# Binder side chains at the edge strand and loops of a phage plug-like domain

The target is the cyanophage baseplate Pam3 plug gp18 domain-containing protein from Entomobacter blattae.

Target sequence: MTSLVINLSVLSHQSVQVSLGGQNVRLVIDTKQGAGTFMDIYKDGGPVILGMQCRNRTPLVQLAYLGFVGDLAFYDMQGAEDPDYTGFGHRFILVWDSEALLQ

Starting design, a 68-residue minibinder: GVKIVRVVAKKPGLSLLEVREELDKHGIFYYGIRLLRLPGNPVEVTLQYDEYEKNKEVFKDWEIIKIQ

Here is the predicted structure of the unmutated complex.
Amino acid sequence: MTSLVINLSVLSHQSVQVSLGGQNVRLVIDTKQGAGTFMDIYKDGGPVILGMQCRNRTPLVQLAYLGFVGDLAFYDMQGAEDPDYTGFGHRFILVWDSEALLQ
Amino acid sequence: GVKIVRVVAKKPGLSLLEVREELDKHGIFYYGIRLLRLPGNPVEVTLQYDEYEKNKEVFKDWEIIKIQ
């Protein structure tokens, strides 16, 4: 089991590229007015999920793509709120877990 | 409150990116687009019920499996 914290900037829009379990992953993270934090996830240049609302402690990929290893979720380290960009990196932590679908 | 629905459908000939382009072209607000691990890998679009009803014509050629 491997868990990695993905470093995010305090920005309402950002793109992050990271290697996760041998997967070349690109995340596009965006704040939508009045609706919260949303994410696109690409694996090896191909889309996995698009425009997905990020919620606290909620895996993002789940069963959406057969070839995606692990899953991603935001965690509120100070409460139970959904992620907001002003708290990225200190309150709202994005974590990849290599075995997130093993239950 | 806002009622959210998940429209699950087969959209032959369109990739996930093309589904996004079609929805964006019509100004449709959604909360997520993903492929499901079900036979035929249908697409799930999560959006407000009122948004779906307002834009029902866009979905008319989709092979809708369920709306929940």
């Amino acid at each position: 089991m491997t868990s990695l914290v993905i470093n995010l900037s305090v920005l309402s829009h950002q793109s992050v590229q990271v290697s996760l379990g041998g997967q070349n992953v690109r995340l596009v993270i965006d704040t939508k007015q009045g609706a919260g934090t949303f994410m696109d996830i690409y694996k090896d240049g191909g889309p996995v999920i698009l425009g997905m609302q990020c919620r606290n402690r909620t895996p993002l990929v789940q069963l959406a793509y057969l070839g995606f290893v692990g899953d991603l979720a935001f965690y509120d380290m100070q409460g139970a709120e959904d992620p907001d960009y002003t708290g990225f990196g200190h309150r709202f932590i994005l974590v990849w877990d290599s075995e997130a679908l093993l239950q | 409150g806002v009622k959210i629905v998940r429209v699950v459908a087969k959209k032959p000939g369109l990739s996930l990116l093309e589904v996004r382009e079609e929805l964006d072209k019509h100004g449709i607000f959604y909360y997520g687009i993903r492929l499901l691990r079900l036979p035929g890998n249908p697409v799930e679009v999560t959006l407000q019920y009122d948004e779906y009803e307002k834009n029902k014509e866009v979905f008319k050629d989709w092979e809708i499996i369920k709306i929940q």

No binding measurement enters this account; the structures and the outcomes alike are computed.

## The outer end of strand 2

Trial 1 makes two replacements in the starting design, which serves as the first parent. p.Leu35Met lies at the end of the binder's strand 2, where Leu35 lightly touches the target's Leu63, Ala64 and Tyr65. p.Leu36Tyr lies in the loop that follows, where Leu36 grazes Leu63 and Ala64. Computed binding goes down by a wide margin, and the parent stays as it is. The model no longer settles on a trustworthy placement, so the new side chains have no contacts to report. A plausible reason is the size of Tyr36, a bulky aromatic ring where leucine makes only light contact.

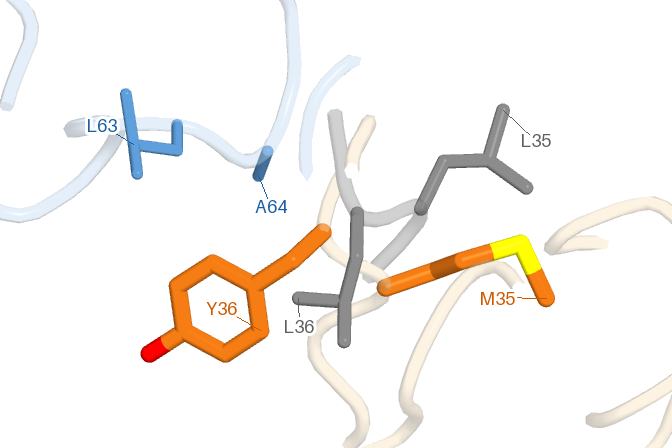
Close-up of p.Leu35Met and p.Leu36Tyr near the target's Leu63 and Ala64, with old side chains in gray, new ones in orange and target residues in blue. Each close-up shows one of several predicted models, with close polar atoms joined by dashes; the description keeps to bonds found in a majority of the models.

## Helix 1 and the first half of strand 2

Trial 2 pairs p.Leu16Tyr with p.Phe29Glu. Leu16, on the binder's helix 1, packs against the target's Pro47 and Leu50. Phe29, in the loop before strand 2, packs against the target's Lys32 and Ala35. The pair comes out far behind in the prediction, and the parent is kept. Again no reliable pose emerges. Both changes plausibly hurt: Tyr16 is larger and more polar than the leucine it replaces, and Glu29 puts a charge where an aromatic ring packs.

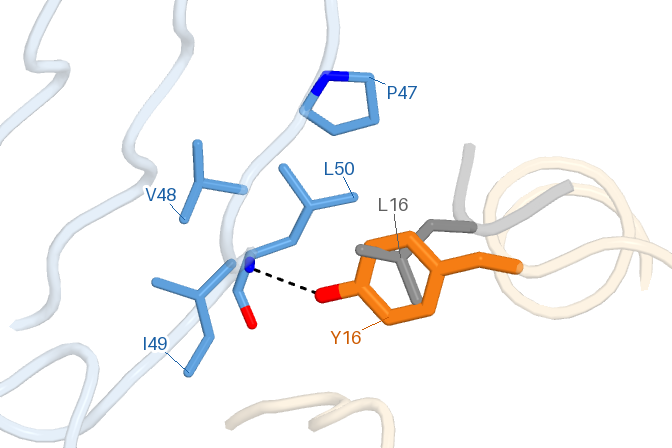
Close-up of p.Leu16Tyr beside the target's Pro47, Val48, Ile49 and Leu50.

Trial 3 combines p.Leu16Val, p.Tyr31Glu and p.Arg34Gln. Leu16 has the contacts just described. Tyr31, on strand 2, packs on the target's Phe38 and shares a backbone-backbone hydrogen bond with Gln53. Arg34, further along the strand, packs on Met52 and Ala64. Predicted affinity is much lower, and the parent remains in place. The complex has no dependable modelled arrangement. All three side chains become smaller, and Glu31 also sets a negative charge against Phe38, which probably suits that nonpolar surface poorly; the trial cannot say which change matters most.

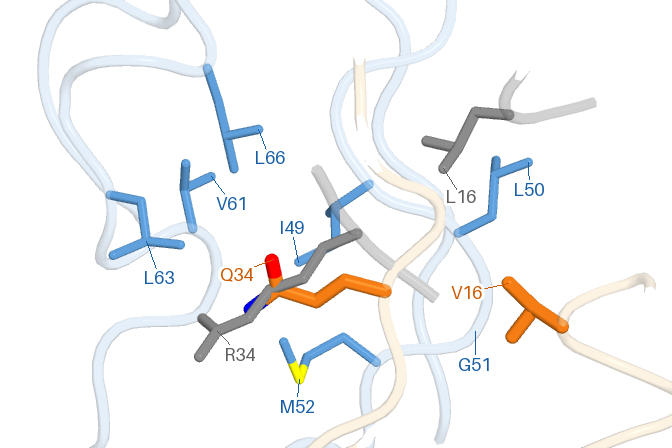
Close-up of p.Arg34Gln and p.Leu16Val near the target's Ile49, Leu50, Gly51, Met52, Val61, Leu63 and Leu66.

## Strand 2, from its end back to its start

Trial 4 joins p.Leu35Arg to p.Ile67Val. Leu35 makes the light contacts seen in Trial 1, while Ile67, on the binder's strand 4, has no lasting contact with the target. This time computed binding goes up by a plain margin, and both replacements are carried into a new parent. Arg35 still only skims Ala64 and Tyr65, and Val67 touches nothing steadily; elsewhere, the binder's Ile33 now packs on the target's Leu50. A long, charged side chain may suit this lightly covered edge better than a greasy one, but the contacts account for little of the gain.

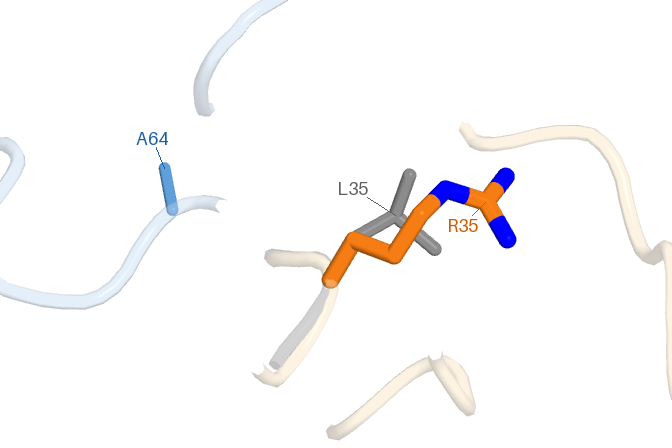
Close-up of p.Leu35Arg near the target's Ala64.

Trial 5 returns position 35 to leucine with p.Arg35Leu and adds p.Leu36Pro. In the current parent, Arg35 brushes Ala64 and Tyr65, and Leu36 has no steady partner on the target. The double replacement is expected to reduce affinity severely, so Arg35 and Leu36 stay. No confident placement is left to inspect. Leucine at 35 is tolerated in the starting design, so the rigid proline is a reasonable suspect, though the trial does not separate the two.

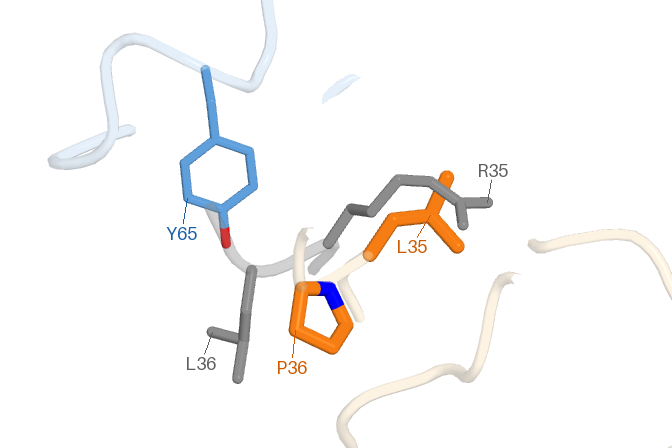
Close-up of p.Arg35Leu and p.Leu36Pro near the target's Tyr65.

Trial 6 brings p.Tyr30Lys and p.Arg34Asn. Tyr30, in the loop leading into strand 2, lightly meets the target's Lys32, Phe38, Leu50 and Gly51. Arg34 now packs on Met52. The variant falls far below the parent in predicted affinity and is not carried forward. Its pose is too uncertain to read. Lys30 would bring a positive charge near the target's own Lys32, and Asn34 is too short to cover Met52 as arginine does; either could contribute.

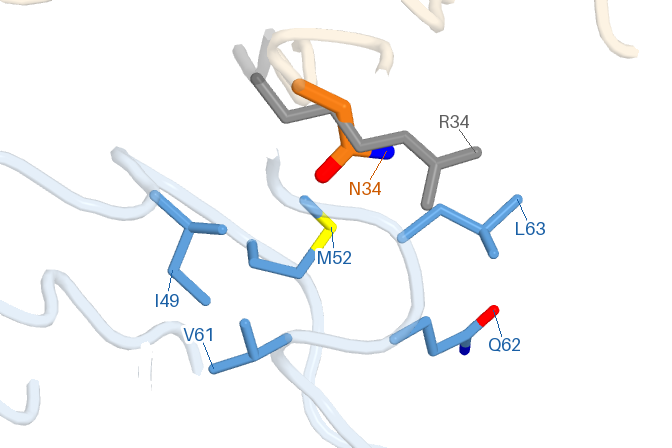
Close-up of p.Arg34Asn, with the variant laid onto the earlier design's pose, near the target's Ile49, Met52, Val61, Gln62 and Leu63.

Trial 7 makes three replacements: p.Arg20Gln, p.Tyr30Phe and p.Ile33Glu. Arg20, on helix 1, forms a salt bridge with the target's Asp40, hydrogen-bonds to Tyr42 and packs on Leu50. Tyr30 has the light contacts of the previous trial. Ile33 packs on Leu50 and pairs with it through a backbone-backbone hydrogen bond. The combination is expected to hurt binding badly, and the parent is unchanged. The model offers no firm interface. Gln20 lacks the charge needed to pair with Asp40, and Glu33 places a charge against nonpolar Leu50, so two sound contacts are probably weakened together.

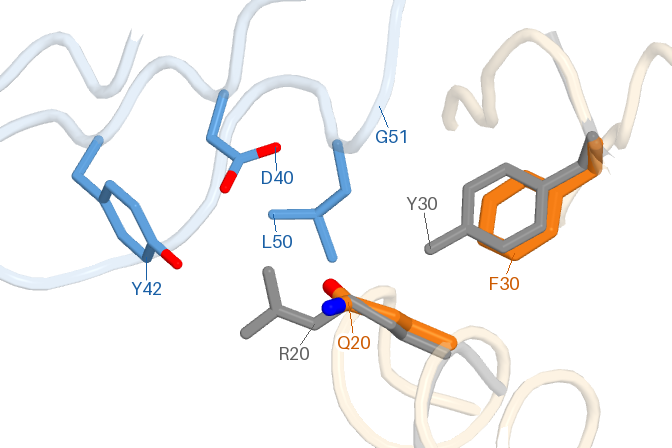
Close-up of p.Arg20Gln and p.Tyr30Phe, with the variant laid onto the earlier design's pose, near the target's Asp40, Tyr42, Leu50 and Gly51.

## The loop after strand 2

Trial 8 replaces three residues: p.Lys11Asp, p.Leu36Ala and p.Leu38Gln. Lys11 sits in an early loop, and Leu36 and Leu38 in the loop after strand 2; none has a steady contact with the target in the parent. Predicted affinity is far higher, and all three replacements pass into the new parent. The backbones of Ala36, Arg35 and Arg37 now each hydrogen-bond to the target's Tyr65, and Arg34 packs on Leu63. Asp11 and Gln38 still touch nothing steadily. The small Ala36 may let the loop settle closer to Tyr65, but the three replacements arrive together and their shares remain unknown.

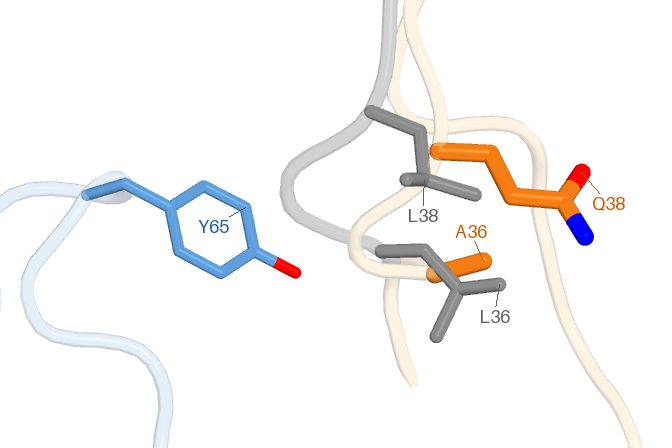
Close-up of p.Leu36Ala and p.Leu38Gln near the target's Tyr65.

## Between helix 1 and the strand

Trial 9 tests p.Arg20Phe with p.Ile33Tyr. Arg20 keeps its salt bridge with Asp40, its hydrogen bond to Tyr42 and its packing on Leu50; Ile33 keeps both its packing and its backbone pairing with Leu50. Computed binding drops steeply, and the parent is retained. No trustworthy pose accompanies the result. Phe20 can still offer a nonpolar surface but no charge for Asp40, while Tyr33 is bulkier and more polar than isoleucine; both are likely burdens.

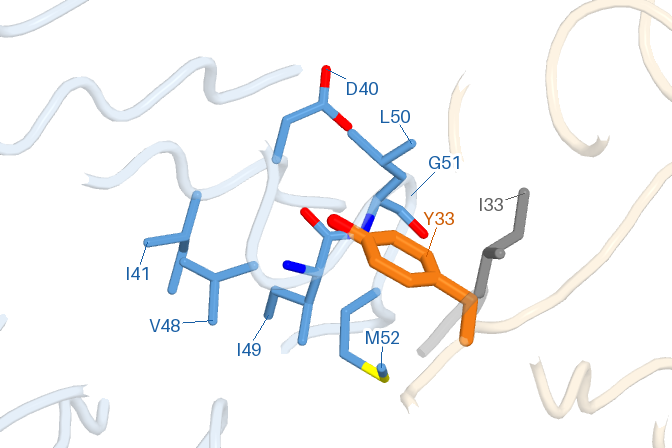
Close-up of p.Ile33Tyr, with the variant laid onto the earlier design's pose, near the target's Asp40, Ile41, Val48, Ile49, Leu50, Gly51 and Met52.

Trial 10 spans the interface with p.Leu16Met, p.Arg34Pro and p.Arg37Tyr. Leu16 now packs on Pro47, Val48 and Leu50, and Arg34 on Met52 and Leu63. Arg37, in the loop, packs on Tyr65 and hydrogen-bonds to it through its backbone. The triple replacement trails the parent by a large margin and is left behind. Here the binder shifts on the target: Met16 and Pro34 lose steady contact, while Tyr37 packs on Met52, Gln53 and Arg55. Leu17 also leaves Pro47, and Arg20 loses Tyr42 and Leu50. The new aromatic contacts evidently do not make up for these losses, whose trigger cannot be singled out.

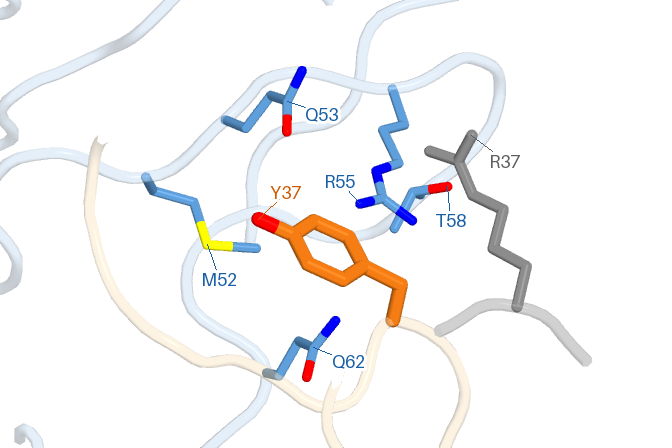
Close-up of p.Arg37Tyr, with the old binder laid onto the new pose, near the target's Met52, Gln53, Arg55, Thr58 and Gln62.

## Helix surfaces and strand 4

Trial 11 contains p.Glu22Ile on helix 1, p.Glu53Leu on helix 2 and p.Ile65Val on strand 4. In the parent, none of the three original residues holds a steady contact with the target. The prediction barely moves: affinity is expected to stay about the same, and the parent is kept. The new residues likewise make no steady contact, which probably explains why the interface hardly registers them.

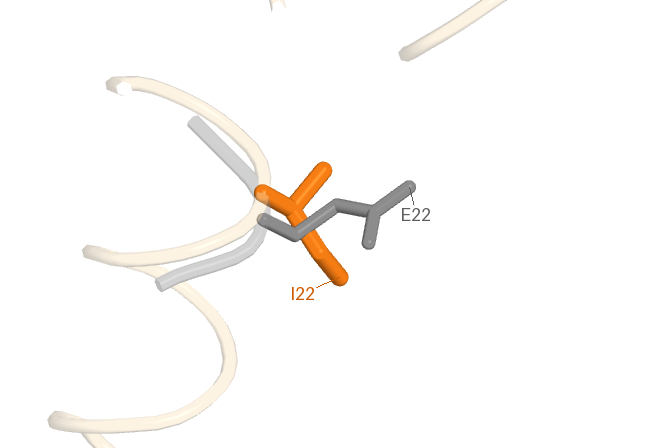
Close-up of p.Glu22Ile, with no target residue close enough to be drawn.

## The two loops flanking strand 2

Trial 12 sets p.Phe29Tyr beside p.Asn41Arg. Phe29, before the strand, packs on the target's Ala35 and Phe38; Asn41, beyond it, packs on Tyr65. Predicted affinity is much lower, so neither replacement is adopted. Tyr29 keeps Ala35 but loses Phe38. The side chain of Arg41 hydrogen-bonds to the backbone of Leu63 and packs on Leu66, yet Tyr31 no longer packs on Gln53, and Ala36 loses its backbone hydrogen bond to Tyr65. Tyrosine's added polarity may fit poorly beside Phe38, and the larger Arg41 may disturb the loop despite its own new contacts.

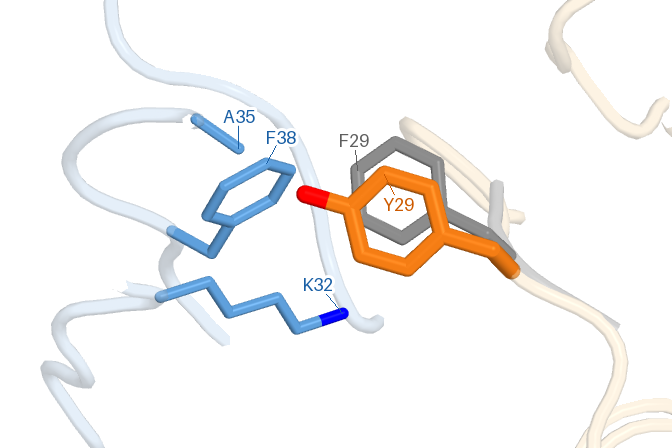
Close-up of p.Phe29Tyr near the target's Lys32, Ala35 and Phe38.

## Helix 1 against the strand and its loops

Trial 13 pairs p.Arg20Ile with p.Phe29Ala. Arg20 holds Asp40, Tyr42 and Leu50 as before, and Phe29 packs on Ala35 and Phe38. The variant ranks far behind the parent in predicted binding, and the parent stands. Its placement is not reliable enough to give contacts. Ile20 cannot answer the charge of Asp40, and Ala29 is too small to replace an aromatic ring, so both ends of the interface probably suffer.

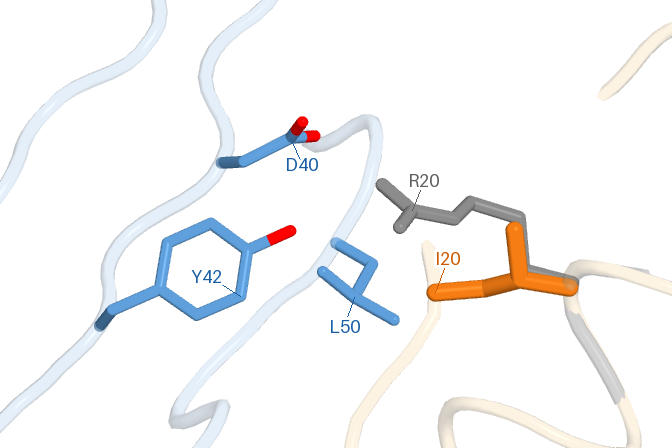
Close-up of p.Arg20Ile, with the variant laid onto the earlier design's pose, near the target's Asp40, Tyr42 and Leu50.

Trial 14 makes p.Leu16Ile and p.Arg35Ala. Leu16 packs on Pro47, Val48 and Leu50; Arg35 packs on Leu66 and hydrogen-bonds to Tyr65 through its backbone. Together they are expected to reduce affinity greatly, and the parent is not replaced. Ile16 keeps Pro47 and Leu50 but loses Val48. Ala35 keeps the backbone hydrogen bond but not the packing on Leu66. Arg20 also loses its hydrogen bond to Tyr42, Ile33 its packing on Leu50, and Arg34 its packing on Met52. Leucine's particular shape at 16 and arginine's length at 35 may both matter.

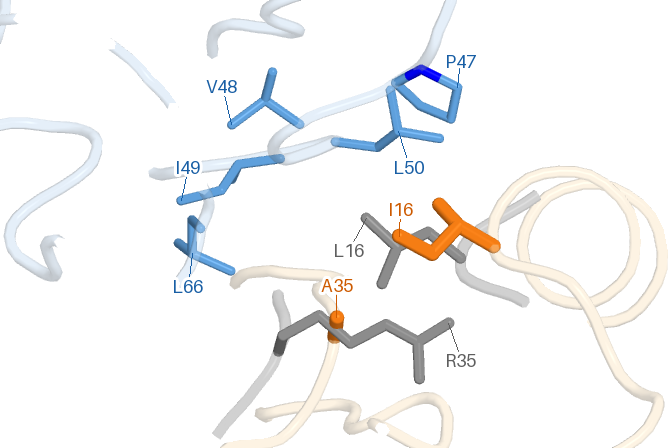
Close-up of p.Leu16Ile and p.Arg35Ala near the target's Pro47, Val48, Ile49, Leu50 and Leu66.

Trial 15 groups p.Leu17Phe, p.Gly32Glu and p.Ile33Tyr. Leu17, on helix 1, packs on Pro47. Gly32 shares a backbone-backbone hydrogen bond with the target's Gly51, and Ile33 packs on and pairs with Leu50. Computed binding falls heavily, and the parent is preserved. No confident interface remains. All three side chains grow, and Glu32 adds both bulk and charge where glycine has no side chain at all, a likely obstacle to close strand pairing.

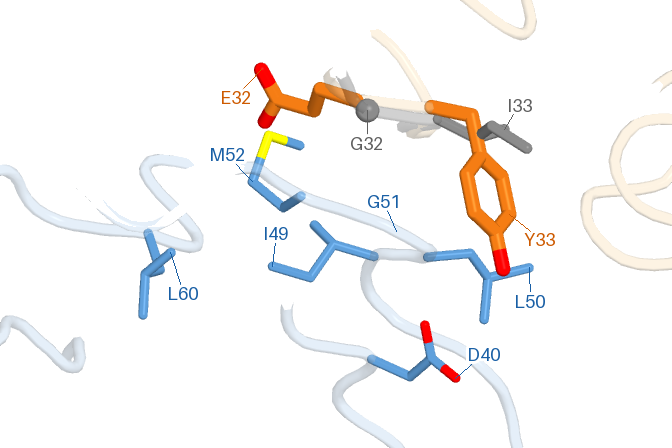
Close-up of p.Ile33Tyr and p.Gly32Glu, with the variant laid onto the earlier design's pose, near the target's Asp40, Ile49, Leu50, Gly51, Met52 and Leu60.

Trial 16 introduces p.Leu16Asp, p.Leu17Asp and p.Arg37Trp. The two leucines pack on the Pro47 to Leu50 stretch of the target, and Arg37 packs on Tyr65 while hydrogen-bonding to it through its backbone. The set comes out far behind in the prediction and is dropped. The modelled pose is again unreliable. Two negative charges in place of two nonpolar side chains plausibly spoil the packing of helix 1, although the effect of Trp37 is not isolated.

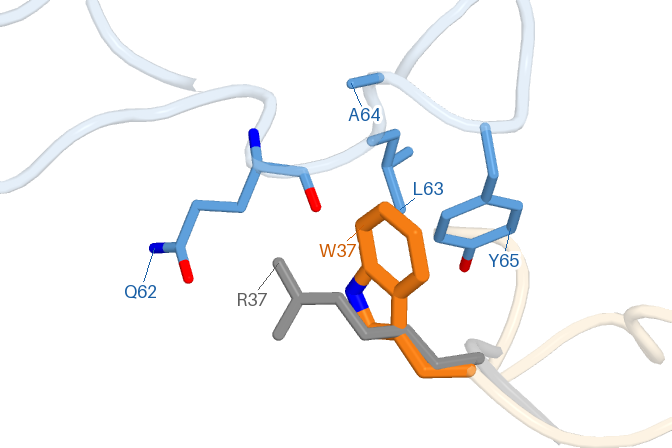
Close-up of p.Arg37Trp, with the variant laid onto the earlier design's pose, near the target's Gln62, Leu63, Ala64 and Tyr65.

Trial 17 combines p.Gly1Ser, p.Leu17Glu and p.Arg35Glu. Gly1 has no steady contact with the target, Leu17 packs on Pro47, and Arg35 packs on Leu66 and reaches Tyr65 through its backbone. Predicted affinity is much lower, and the parent holds. Glu17 gains a hydrogen bond to Tyr42 but gives up Pro47; Glu35 only grazes Tyr65 and Leu66; Ser1 remains without a steady contact; and Arg34 no longer packs on Met52. One new polar contact seems a poor exchange for the lost packing.

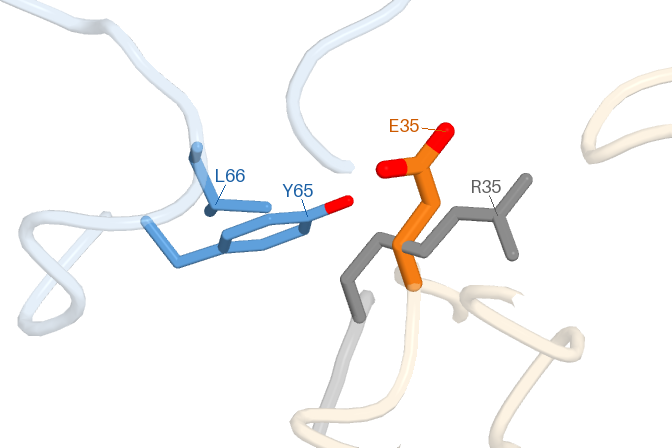
Close-up of p.Arg35Glu near the target's Tyr65 and Leu66.

## What this target wants from a binder

The best design overall is the one formed in Trial 8. It carries p.Lys11Asp, p.Leu35Arg, p.Leu36Ala, p.Leu38Gln and p.Ile67Val, and its predicted affinity is far higher than that of the starting design.

Final design: GVKIVRVVAKDPGLSLLEVREELDKHGIFYYGIRRARQPGNPVEVTLQYDEYEKNKEVFKDWEIIKVQ

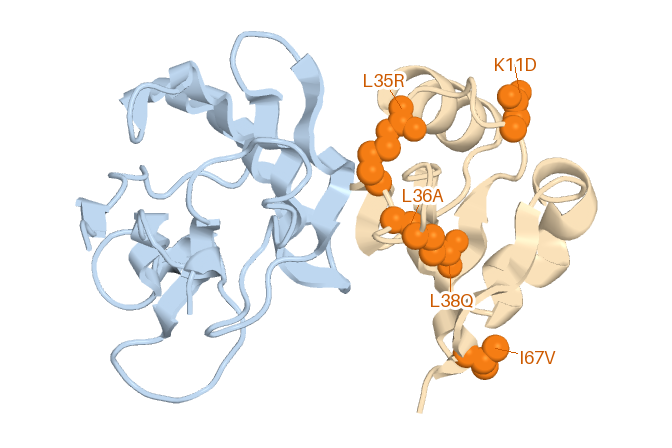
The whole final complex, with the target in pale blue, the binder in pale orange and the side chains that differ from the start as orange spheres.

The predictions favor a nonpolar helix face against the target's Pro47, Val48 and Leu50. Leucine is the best residue seen at binder positions 16 and 17; polar, charged and even other nonpolar side chains appear only in losing combinations. Beside them, Arg20 answers the charge of Asp40 and also reaches Tyr42 and Leu50. Glutamine, phenylalanine and isoleucine, which all lack that charge, fare badly there, always in company with other changes.

Along strand 2, the predictions favor backbone pairing with the target's Leu50, Gly51 and Gln53, with Tyr31 over Phe38, glycine at 32 and a nonpolar isoleucine at 33. An aromatic phenylalanine at 29 suits Ala35 and Phe38. Arginine at 34 covers Met52 and Leu63, where shorter side chains and proline accompany losses.

At the outer end, the favored pattern is a long, positively charged residue at 35, a small one at 36 and Arg37 beside Tyr65, with the backbone close enough to hydrogen-bond to that tyrosine. Bulky or rigid residues at 36 and aromatic ones at 37 are best avoided. These lessons keep some doubt, because every trial changes more than one residue. Positions without target contact, such as 22, 53 and 65, appear to offer little leverage on predicted affinity.